Redesigning a nanobody against a Bacillaceae pyruvate kinase: a variant-by-variant review

The target was a pyruvate kinase from Bacillaceae, the enzyme that carries out the last step of glycolysis; the sequence used may be only one domain of it. The binder was a nanobody of 121 residues. Both are numbered sequentially along the chains shown, not by an antibody scheme.

Target sequence: MRNGVYTIDSIEKGQAKLLWREDESVEELMPIEKLGDAAKEGDLVRIESSETDVKIEFLKEETESIKEKIKAIKEQLLKRNQ

Starting binder sequence: QVQLQESGGGLVQAGGSLRLSCAASGRIASINLYGWFRQAPGKEREFVAAIGSGSSDTNYADSVKGRFTISRDNAKNTVYLQMNSLKPEDTAVYYCAAIIITLGLEVYDYWGQGTQVTVSS

Modelled complex:
Amino acid sequence: MRNGVYTIDSIEKGQAKLLWREDESVEELMPIEKLGDAAKEGDLVRIESSETDVKIEFLKEETESIKEKIKAIKEQLLKRNQ
Amino acid sequence: QVQLQESGGGLVQAGGSLRLSCAASGRIASINLYGWFRQAPGKEREFVAAIGSGSSDTNYADSVKGRFTISRDNAKNTVYLQMNSLKPEDTAVYYCAAIIITLGLEVYDYWGQGTQVTVSS
């Protein structure tokens, strides 16, 4: 599994599809149990893997910053139509 | 880096329905928001509907609320616009758009070529 930042694209049937932000054609499937109960679609995670271990870090500040930017864009789009 | 292709436009009588599709390819995991916009001749392009990461993360222009539904199929990387109770005022070229927000919070937008919807009375 390549190191770097992934987006949780979807969660179906106990599997999370992770897309590598450097090249989204790189997809990984990960059991939701490895991500934990708090994992949601749209979350950003940093993956660091070795021969024996995979470390997963949720990028909460980056995820929230992107969500706030999306909210601002939506408000701007609705205002523009008025 | 992102390619969008609209389909499903056409001629329909007032009160009828159409479903537009927008197929996305390229760097799609970075897409934070999909939108539908429309432009009638001689008018500015206007916002129609948007959908974010969740299926309920939707917003609609007042002029289409209750009649149009935006949805997505993550397995097909496709966004839909179900248009019901169509009116002649809905006649326009409809554009799909994708918005990417980088980790540095830079905003990029990508657009399809458009699909014509004509509603006859």
């Amino acid at each position: 599994m390549r190191n770097g930042v992934y987006t949780i694209d979807s969660i179906e049937k106990g599997q999370a599809k992770l897309l590598w932000r450097e090249d989204e054609s790189v997809e990984e499937l990960m059991p939701i149990e490895k991500l934990g109960d708090a994992a949601k679609e749209g979350d950003l995670v940093r993956i660091e893997s070795s021969e024996t271990d995979v470390k997963i870090e949720f990028l909460k500040e980056e995820t929230e910053s992107i969500k706030e930017k999306i909210k601002a864009i939506k408000e701007q789009l609705l205002k523009r139509n008025q | 880096q992102v390619q969008l292709q609209e389909s499903g436009g056409g001629l329909v009588q007032a009160g009828g329905s159409l479903r537009l599709s927008c197929a996305a390819s390229g760097r799609i995991a970075s897409i934070n928001l999909y939108g539908w916009f429309r432009q009638a001749p001689g008018k500015e392009r206007e916002f129609v509907a948007a959908i974010g990461s969740g299926s309920s993360d939707t917003n609609y222009a007042d002029s289409v609320k209750g009649r149009f539904t935006i949805s997505r199929d993550n397995a097909k990387n496709t966004v839909y616009l179900q248009m019901n109770s169509l009116k002649p005022e809905d006649t326009a070229v409809y554009y799909c758009a994708a918005i990417i927000i980088t980790l540095g919070l830079e905003v990029y937008d990508y657009w399809g070529q458009g699909t014509q919807v004509t509603v006859s009375s």

All the structures and binding outcomes here were computed, not measured, and any of them could be mistaken.

The site on the target had two characters. One side was a helix offering greasy residues (I66, I70, I73, L77, L78) interspersed with the lysines K69 and K74. The other was made of strands and a loop, where V5, T7 and L19 sat near a charged cluster of D9, R21, E22, D23 and E24. In the starting model, the binder's CDR1 (residues 27 to 33 in particular) lay across the charged loop and reached the helix. I99, I101, L103, L105 and V107 of CDR3 covered the helix, while D57 and N59 of CDR2 met K74. The framework residues F37 and F47 packed against L77, and F47 also reached L78.

Each variant below was built on the best design so far and compared with it.

1. The first variant carried two changes, N32D in CDR1 and L105G in CDR3. It was more likely to bind, by the model, and became the best design so far. N32 had packed on the target's I70; D32 kept that contact and added a salt bridge with R21. L105 had packed on S65 and I66, whereas G105 only grazed K69, and V107 lost its packing on K69. The new pairing of opposite charges probably helped, although the two changes were not separated.

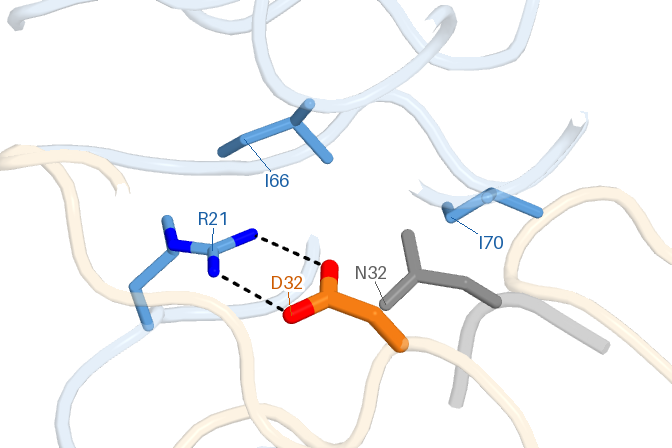
Close-up of N32D with target residues R21, I66 and I70; the old side chain is gray, the new one orange and the target's residues blue. Dashes in these pictures mark polar contacts in a single prediction; the text counts only contacts that most of the models share.

2. The next variant combined S55G in CDR2 with I101L in CDR3. It was predicted to bind worse, so the best design so far was kept. S55 had made only light contact with D9 and E41, and G55 made no steady contact. I101 had packed on I66, K69 and I70; L101 held I66 and I70 but lost K69, while its backbone H-bond to R21 remained. Leucine is as greasy as isoleucine but differently branched, so a poorer fit is a possible reason.

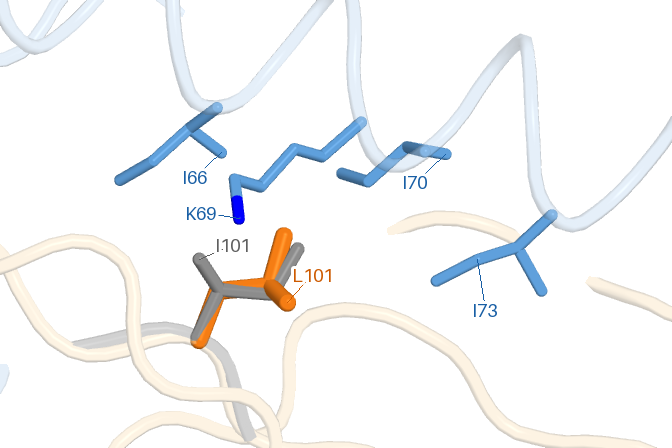
Close-up of I101L with target residues I66, K69, I70 and I73.

3. I28H and D32W, both in CDR1, were tried together. Computed binding went down, and the variant was set aside. H28 touched the acidic loop about as lightly as I28 had. W32 packed on T7, R21, L44, I66 and I70, a wider reach than D32 had, but the salt bridge with R21 was gone. Backbone H-bonds from I31 to E24 and from I101 to R21 also disappeared. The extra surface apparently did not make up for the lost charge pairing.

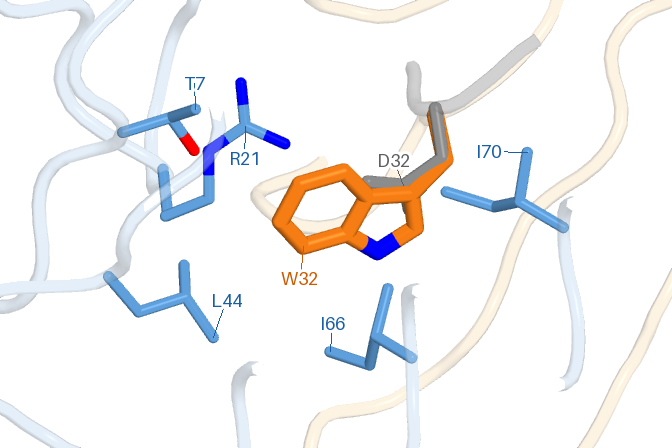
Close-up of D32W with target residues T7, R21, L44, I66 and I70.

4. This variant held three changes: S30L in CDR1, with I101T and L103I in CDR3. It ranked lower than the best design so far, which stayed in place. S30 had packed on R21 and shared a backbone-to-backbone H-bond with it; L30 packed on T7 instead. T101 kept I66 but lost K69 and I70, and I103 still packed on V5, as L103 had. N59 also lost its packing on K74. The smaller, more polar threonine probably suited the greasy helix less well, though it was not tested alone.

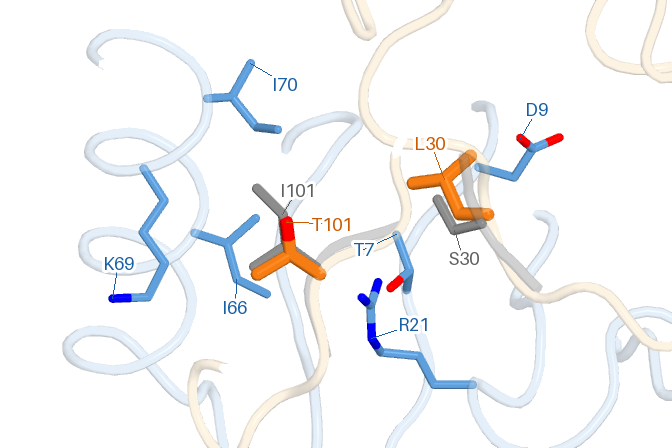
Close-up of S30L and I101T, the old binder laid onto the new pose, with target residues T7, D9, R21, I66, K69 and I70.

5. A29D and S30N changed two neighbours in CDR1. Predicted affinity was essentially unchanged, and the best design so far was retained. D29 touched R21, E22 and E24 only lightly, much as A29 had touched R21 and E22. N30 preserved the backbone pairing with R21, gained a further H-bond to it and packed on E24 as well. These additions brought no predicted benefit, and the contacts do not show why.

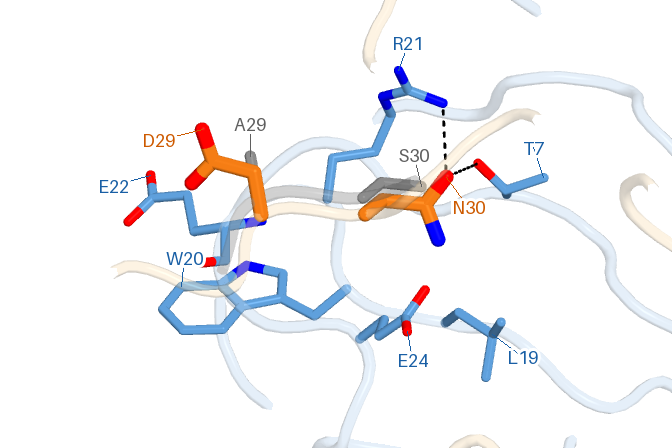
Close-up of S30N and A29D with target residues T7, L19, W20, R21, E22 and E24.

6. Here A29K and D32V in CDR1 were joined by L103K in CDR3. The variant was expected to reduce affinity strongly and was not carried forward. Its placement on the target was too uncertain for new contacts to be read. In the best design so far, D32 paired with R21 and packed on I70, L103 packed on V5, and A29 made only slight contact. Valine has no charge to offer R21, which may have contributed, but the three changes cannot be told apart.

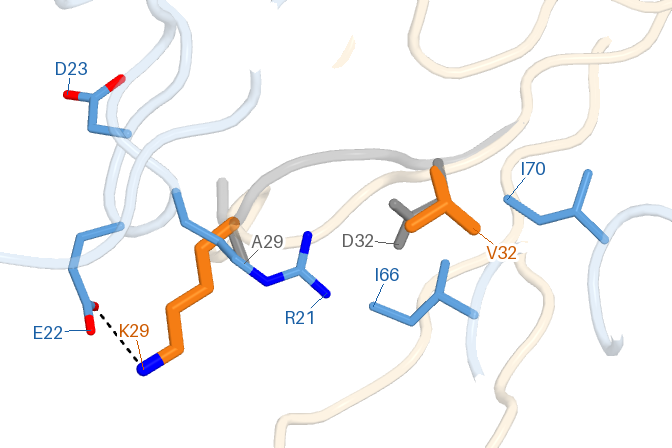
Close-up of D32V and A29K with target residues R21, E22, D23, I66 and I70.

7. S55P in CDR2 and V107F in CDR3 came next. Together they were less likely to bind, by the model, and the best design so far stood. P55 kept a light touch on D9 but lost the one on E41. V107 had only brushed K69 and I73, while F107 packed properly on I73 and no longer met K69. One contact became firmer and weak ones vanished, so the contacts do not clearly explain the drop.

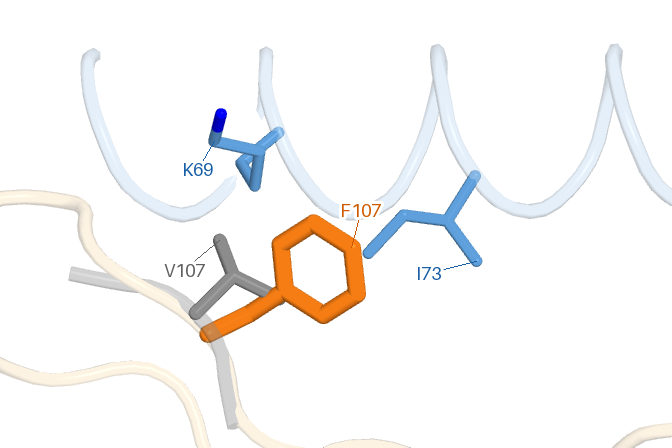
Close-up of V107F with target residues K69 and I73.

8. I28F and L33F placed two aromatic rings in CDR1. The variant was predicted to bind worse and was dropped. F28 packed on E24, where I28 had made only light contact with the acidic loop. L33 had packed on K74; F33 packed on K74, I73 and L77. More contact therefore came with a poorer prediction, and the contacts listed do not account for it.

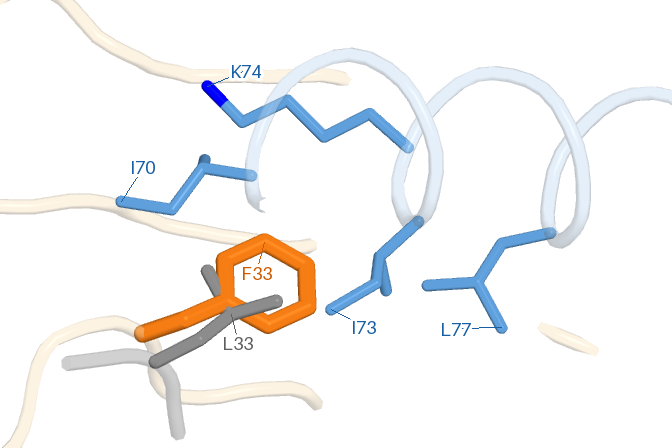
Close-up of L33F with target residues I70, I73, K74 and L77.

9. L33R in CDR1 was paired with S53T in CDR2. Computed binding went down sharply, leaving the best design so far unchanged. The variant's pose was not reliable enough to describe. Beforehand, L33 had packed on K74, and S53 had made slight contact with T7, D9 and G42. Arginine at 33 would bring a positive charge towards the positive K74, a likely source of trouble, although S53T was not tested separately.

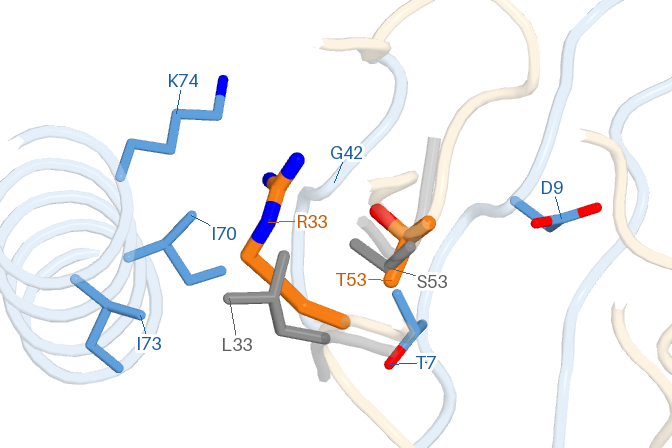
Close-up of L33R and S53T with target residues T7, D9, G42, I70, I73 and K74.

10. I31R and L33F in CDR1 were combined with L103F in CDR3. The result ranked lower, and the best design so far was kept. Again the model could not settle on a pose. The residues replaced were I31, whose backbone had an H-bond to E24; L33, which packed on K74; and L103, which packed on V5. Without a dependable pose, the loss cannot be assigned to any one of them.

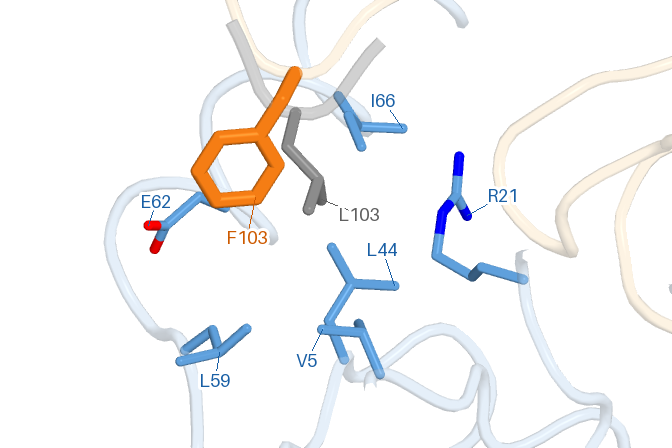
Close-up of L103F, the variant laid onto the earlier design's pose, with target residues V5, R21, L44, L59, E62 and I66.

11. D32H in CDR1 and I101V in CDR3 formed the next pair. The variant was expected to reduce affinity and was not adopted. H32 packed on I66 and I70 but lost the salt bridge with R21. V101 still packed on I66, K69 and I70, yet its backbone H-bond to R21 was missing, as was the one from I31 to E24. New packing by L33 on I70 and by L103 on R21 did not offset this. Histidine cannot supply aspartate's negative charge, which probably mattered.

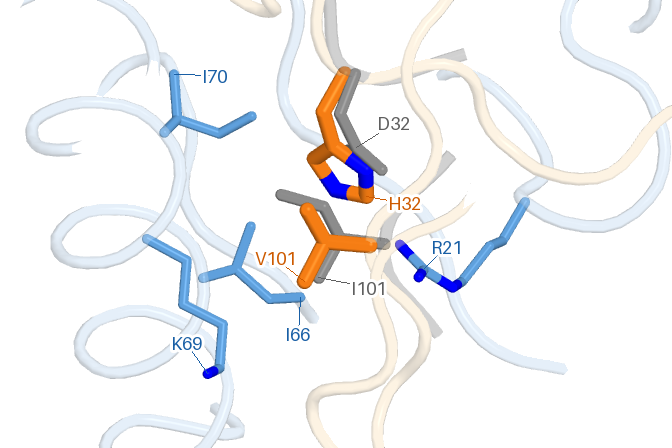
Close-up of I101V and D32H with target residues R21, I66, K69 and I70.

12. Three changes were made at once: A29F and S30Y in CDR1, and G104R in CDR3. The variant was predicted to bind better and replaced the best design so far. F29 packed on E22, which A29 had only touched. Y30 packed on T7, L19, R21 and E24 and kept the backbone pairing with R21; I31 also gained packing on E24. R104, like G104, made no steady contact. Tyrosine's larger aromatic side chain probably helped by covering more of the site, though F29 may have shared in the gain.

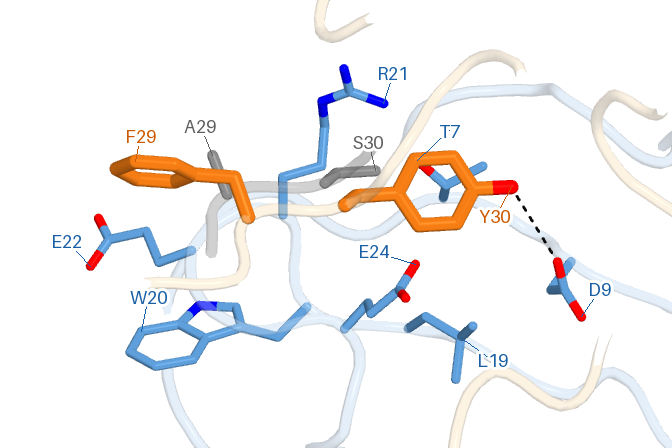
Close-up of S30Y and A29F with target residues T7, D9, L19, W20, R21, E22 and E24.

13. D57Y and N59I altered two CDR2 positions facing K74. Computed binding went down, and the variant was not kept. D57 had formed a salt bridge with K74, which Y57 only grazed. N59 had made an H-bond to K74 and packed on it; I59 packed on K74 and L78 without the H-bond. I31 also lost its packing on E24. Swapping charged and polar partners for uncharged ones probably left K74 less well satisfied.

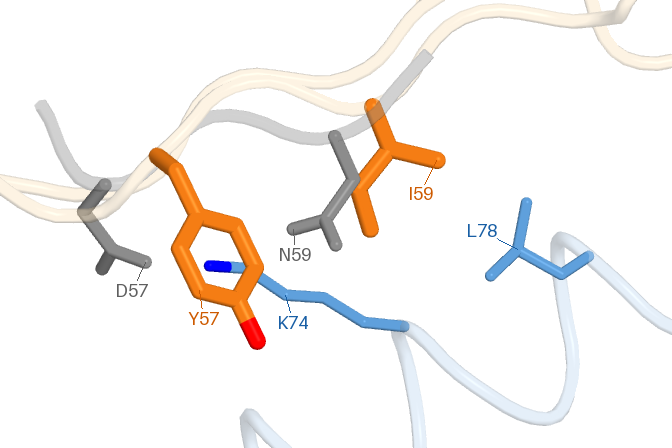
Close-up of N59I and D57Y with target residues K74 and L78.

14. Y30R in CDR1 was tried with G54N in CDR2. It ranked much lower, and the best design so far remained. R30 packed on T7 and E24 and its backbone formed an H-bond to E24, but it lost L19 and the backbone pairing with R21, and its positive charge lay close to R21's own. G54 had a backbone-to-backbone H-bond with D9; N54 made no steady contact. Contacts to E24 from I31 and Y34 were lost too. Repulsion between the two arginines is a likely factor, not an isolated one.

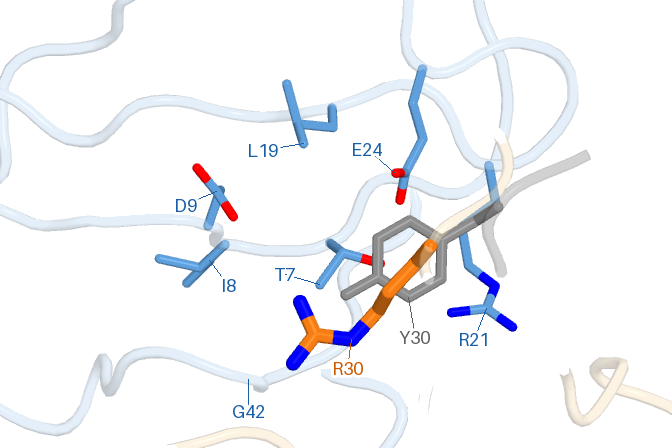
Close-up of Y30R with target residues T7, I8, D9, L19, R21, E24 and G42.

15. D32N in CDR1 accompanied T102V in CDR3. The pair was less likely to bind, by the model, and was passed over. N32 still packed on I70 but no longer had a salt bridge with R21. V102 touched R21 lightly, where T102 had touched I66. Around them, Y30 gained D9 and G42 but lost L19, F29 moved its packing from E22 to E24, and I28 lost its backbone pairing with E24. Losing the negative charge at 32 probably hurt, with T102V a possible contributor.

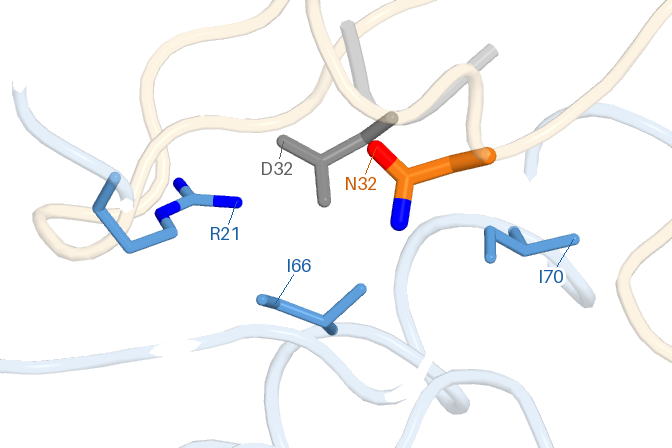
Close-up of D32N with target residues R21, I66 and I70.

16. I28T and Y30S both put smaller side chains into CDR1. The variant was predicted to bind worse, so the best design so far held. T28 kept the backbone pairing with E24 but lost the packing of I28 on it. S30 packed only on R21, giving up T7, L19, E24 and the backbone pairing with R21. I31 and N74 also stopped packing on E24. The smaller side chains probably covered too little of the charged loop, though their shares cannot be divided.

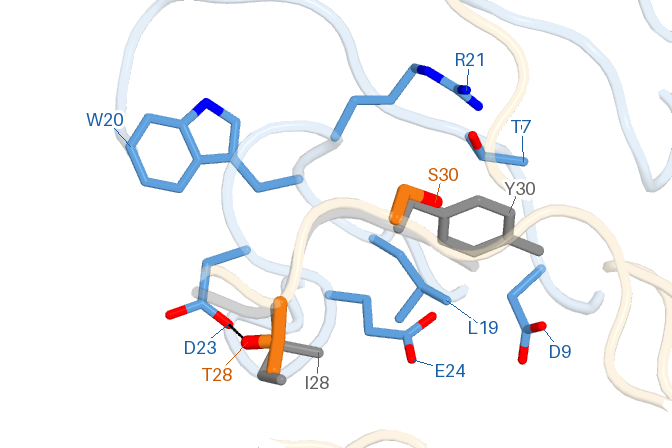
Close-up of Y30S and I28T with target residues T7, D9, L19, W20, R21, D23 and E24.

17. Y30D in CDR1, D57S in CDR2 and G105R in CDR3 were combined. Predicted affinity fell steeply, and the variant was rejected. No trustworthy pose was available for its contacts. The changes replaced Y30, with its broad packing on T7, L19, R21 and E24; D57, with its salt bridge to K74; and G105, which only brushed K69. Serine cannot pair with K74 by charge, a probable cost, but the other two changes may have weighed as much.

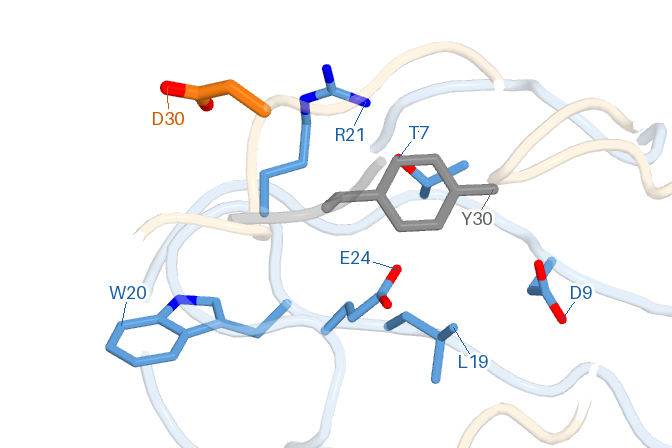
Close-up of Y30D, the variant laid onto the earlier design's pose, with target residues T7, D9, L19, W20, R21 and E24.

18. Y34W in CDR1 and S56G in CDR2 were changed together. The variant ranked much higher and became the best design so far. Y34 had made an H-bond to E24, which W34 only grazed; S56 had lightly touched E41, and G56 made no steady contact. Elsewhere, R27 gained packing on D23, Y30 on D9 and L33 on I70, while R72 lost a salt bridge with E24 and N74 lost an H-bond to D9 and packing on L19. The direct contacts do not explain so large a gain, and neither change was isolated.

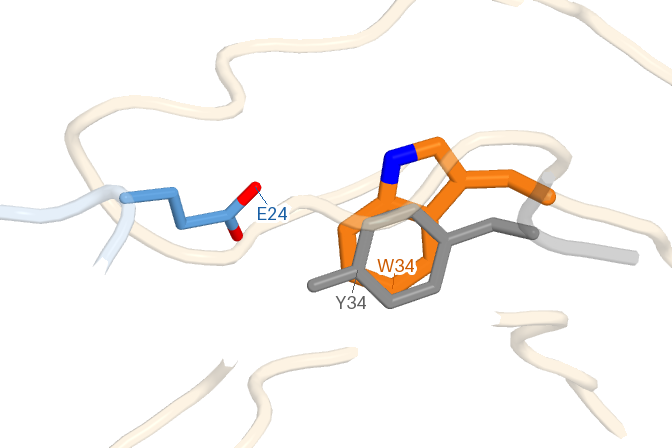
Close-up of Y34W with target residue E24.

That last variant was the overall best, with a predicted standing far above the start. It differed from the starting binder by A29F, S30Y, N32D, Y34W, S56G, G104R and L105G.

Final binder sequence: QVQLQESGGGLVQAGGSLRLSCAASGRIFYIDLWGWFRQAPGKEREFVAAIGSGSGDTNYADSVKGRFTISRDNAKNTVYLQMNSLKPEDTAVYYCAAIIITLRGEVYDYWGQGTQVTVSS

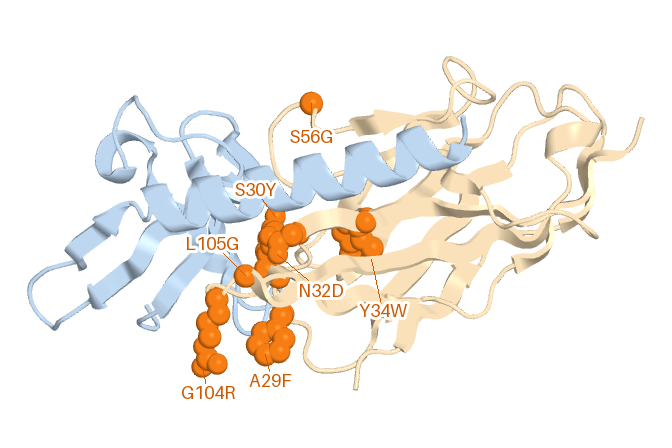
The whole final complex, with the target pale blue, the binder pale orange and the side chains that differ from the start shown as orange spheres.

For this target, the predictions favor a binder that answers the charged loop and the greasy helix in different ways. At position 32 they favor aspartate, which pairs with R21 and still packs on I70. Every replacement tried there (tryptophan, valine, histidine, asparagine) ranked lower, though always alongside another change. At position 30 they favor tyrosine, whose large, uncharged ring spans T7, D9, L19, R21 and E24. Going from it to serine, arginine or aspartate ranked lower, again in company. Phenylalanine at 29 arrived with Y30 and packs on E22, so its own worth is unsettled.

Facing K74, the predictions favor keeping D57 for its charge and N59 for its H-bond, although N59 was changed only together with D57. Towards the helix they favor the greasy residues already present: L33, I101 and, on the V5 and E62 side, L103. Even similar replacements at these positions ranked lower, but none was tested alone. I99, F37 and F47 also pack on the helix in the final model and were never varied.

What the predictions advise against is a positive charge at 30 or 33, close to R21 or K74, and giving up the acids at 32 and 57. They also caution against counting contacts: wider packing by W32 or F33 came with poorer predictions. Tryptophan at 34 and glycine at 56 came with a large predicted gain that the contacts leave unexplained, so testing them one at a time would teach the most.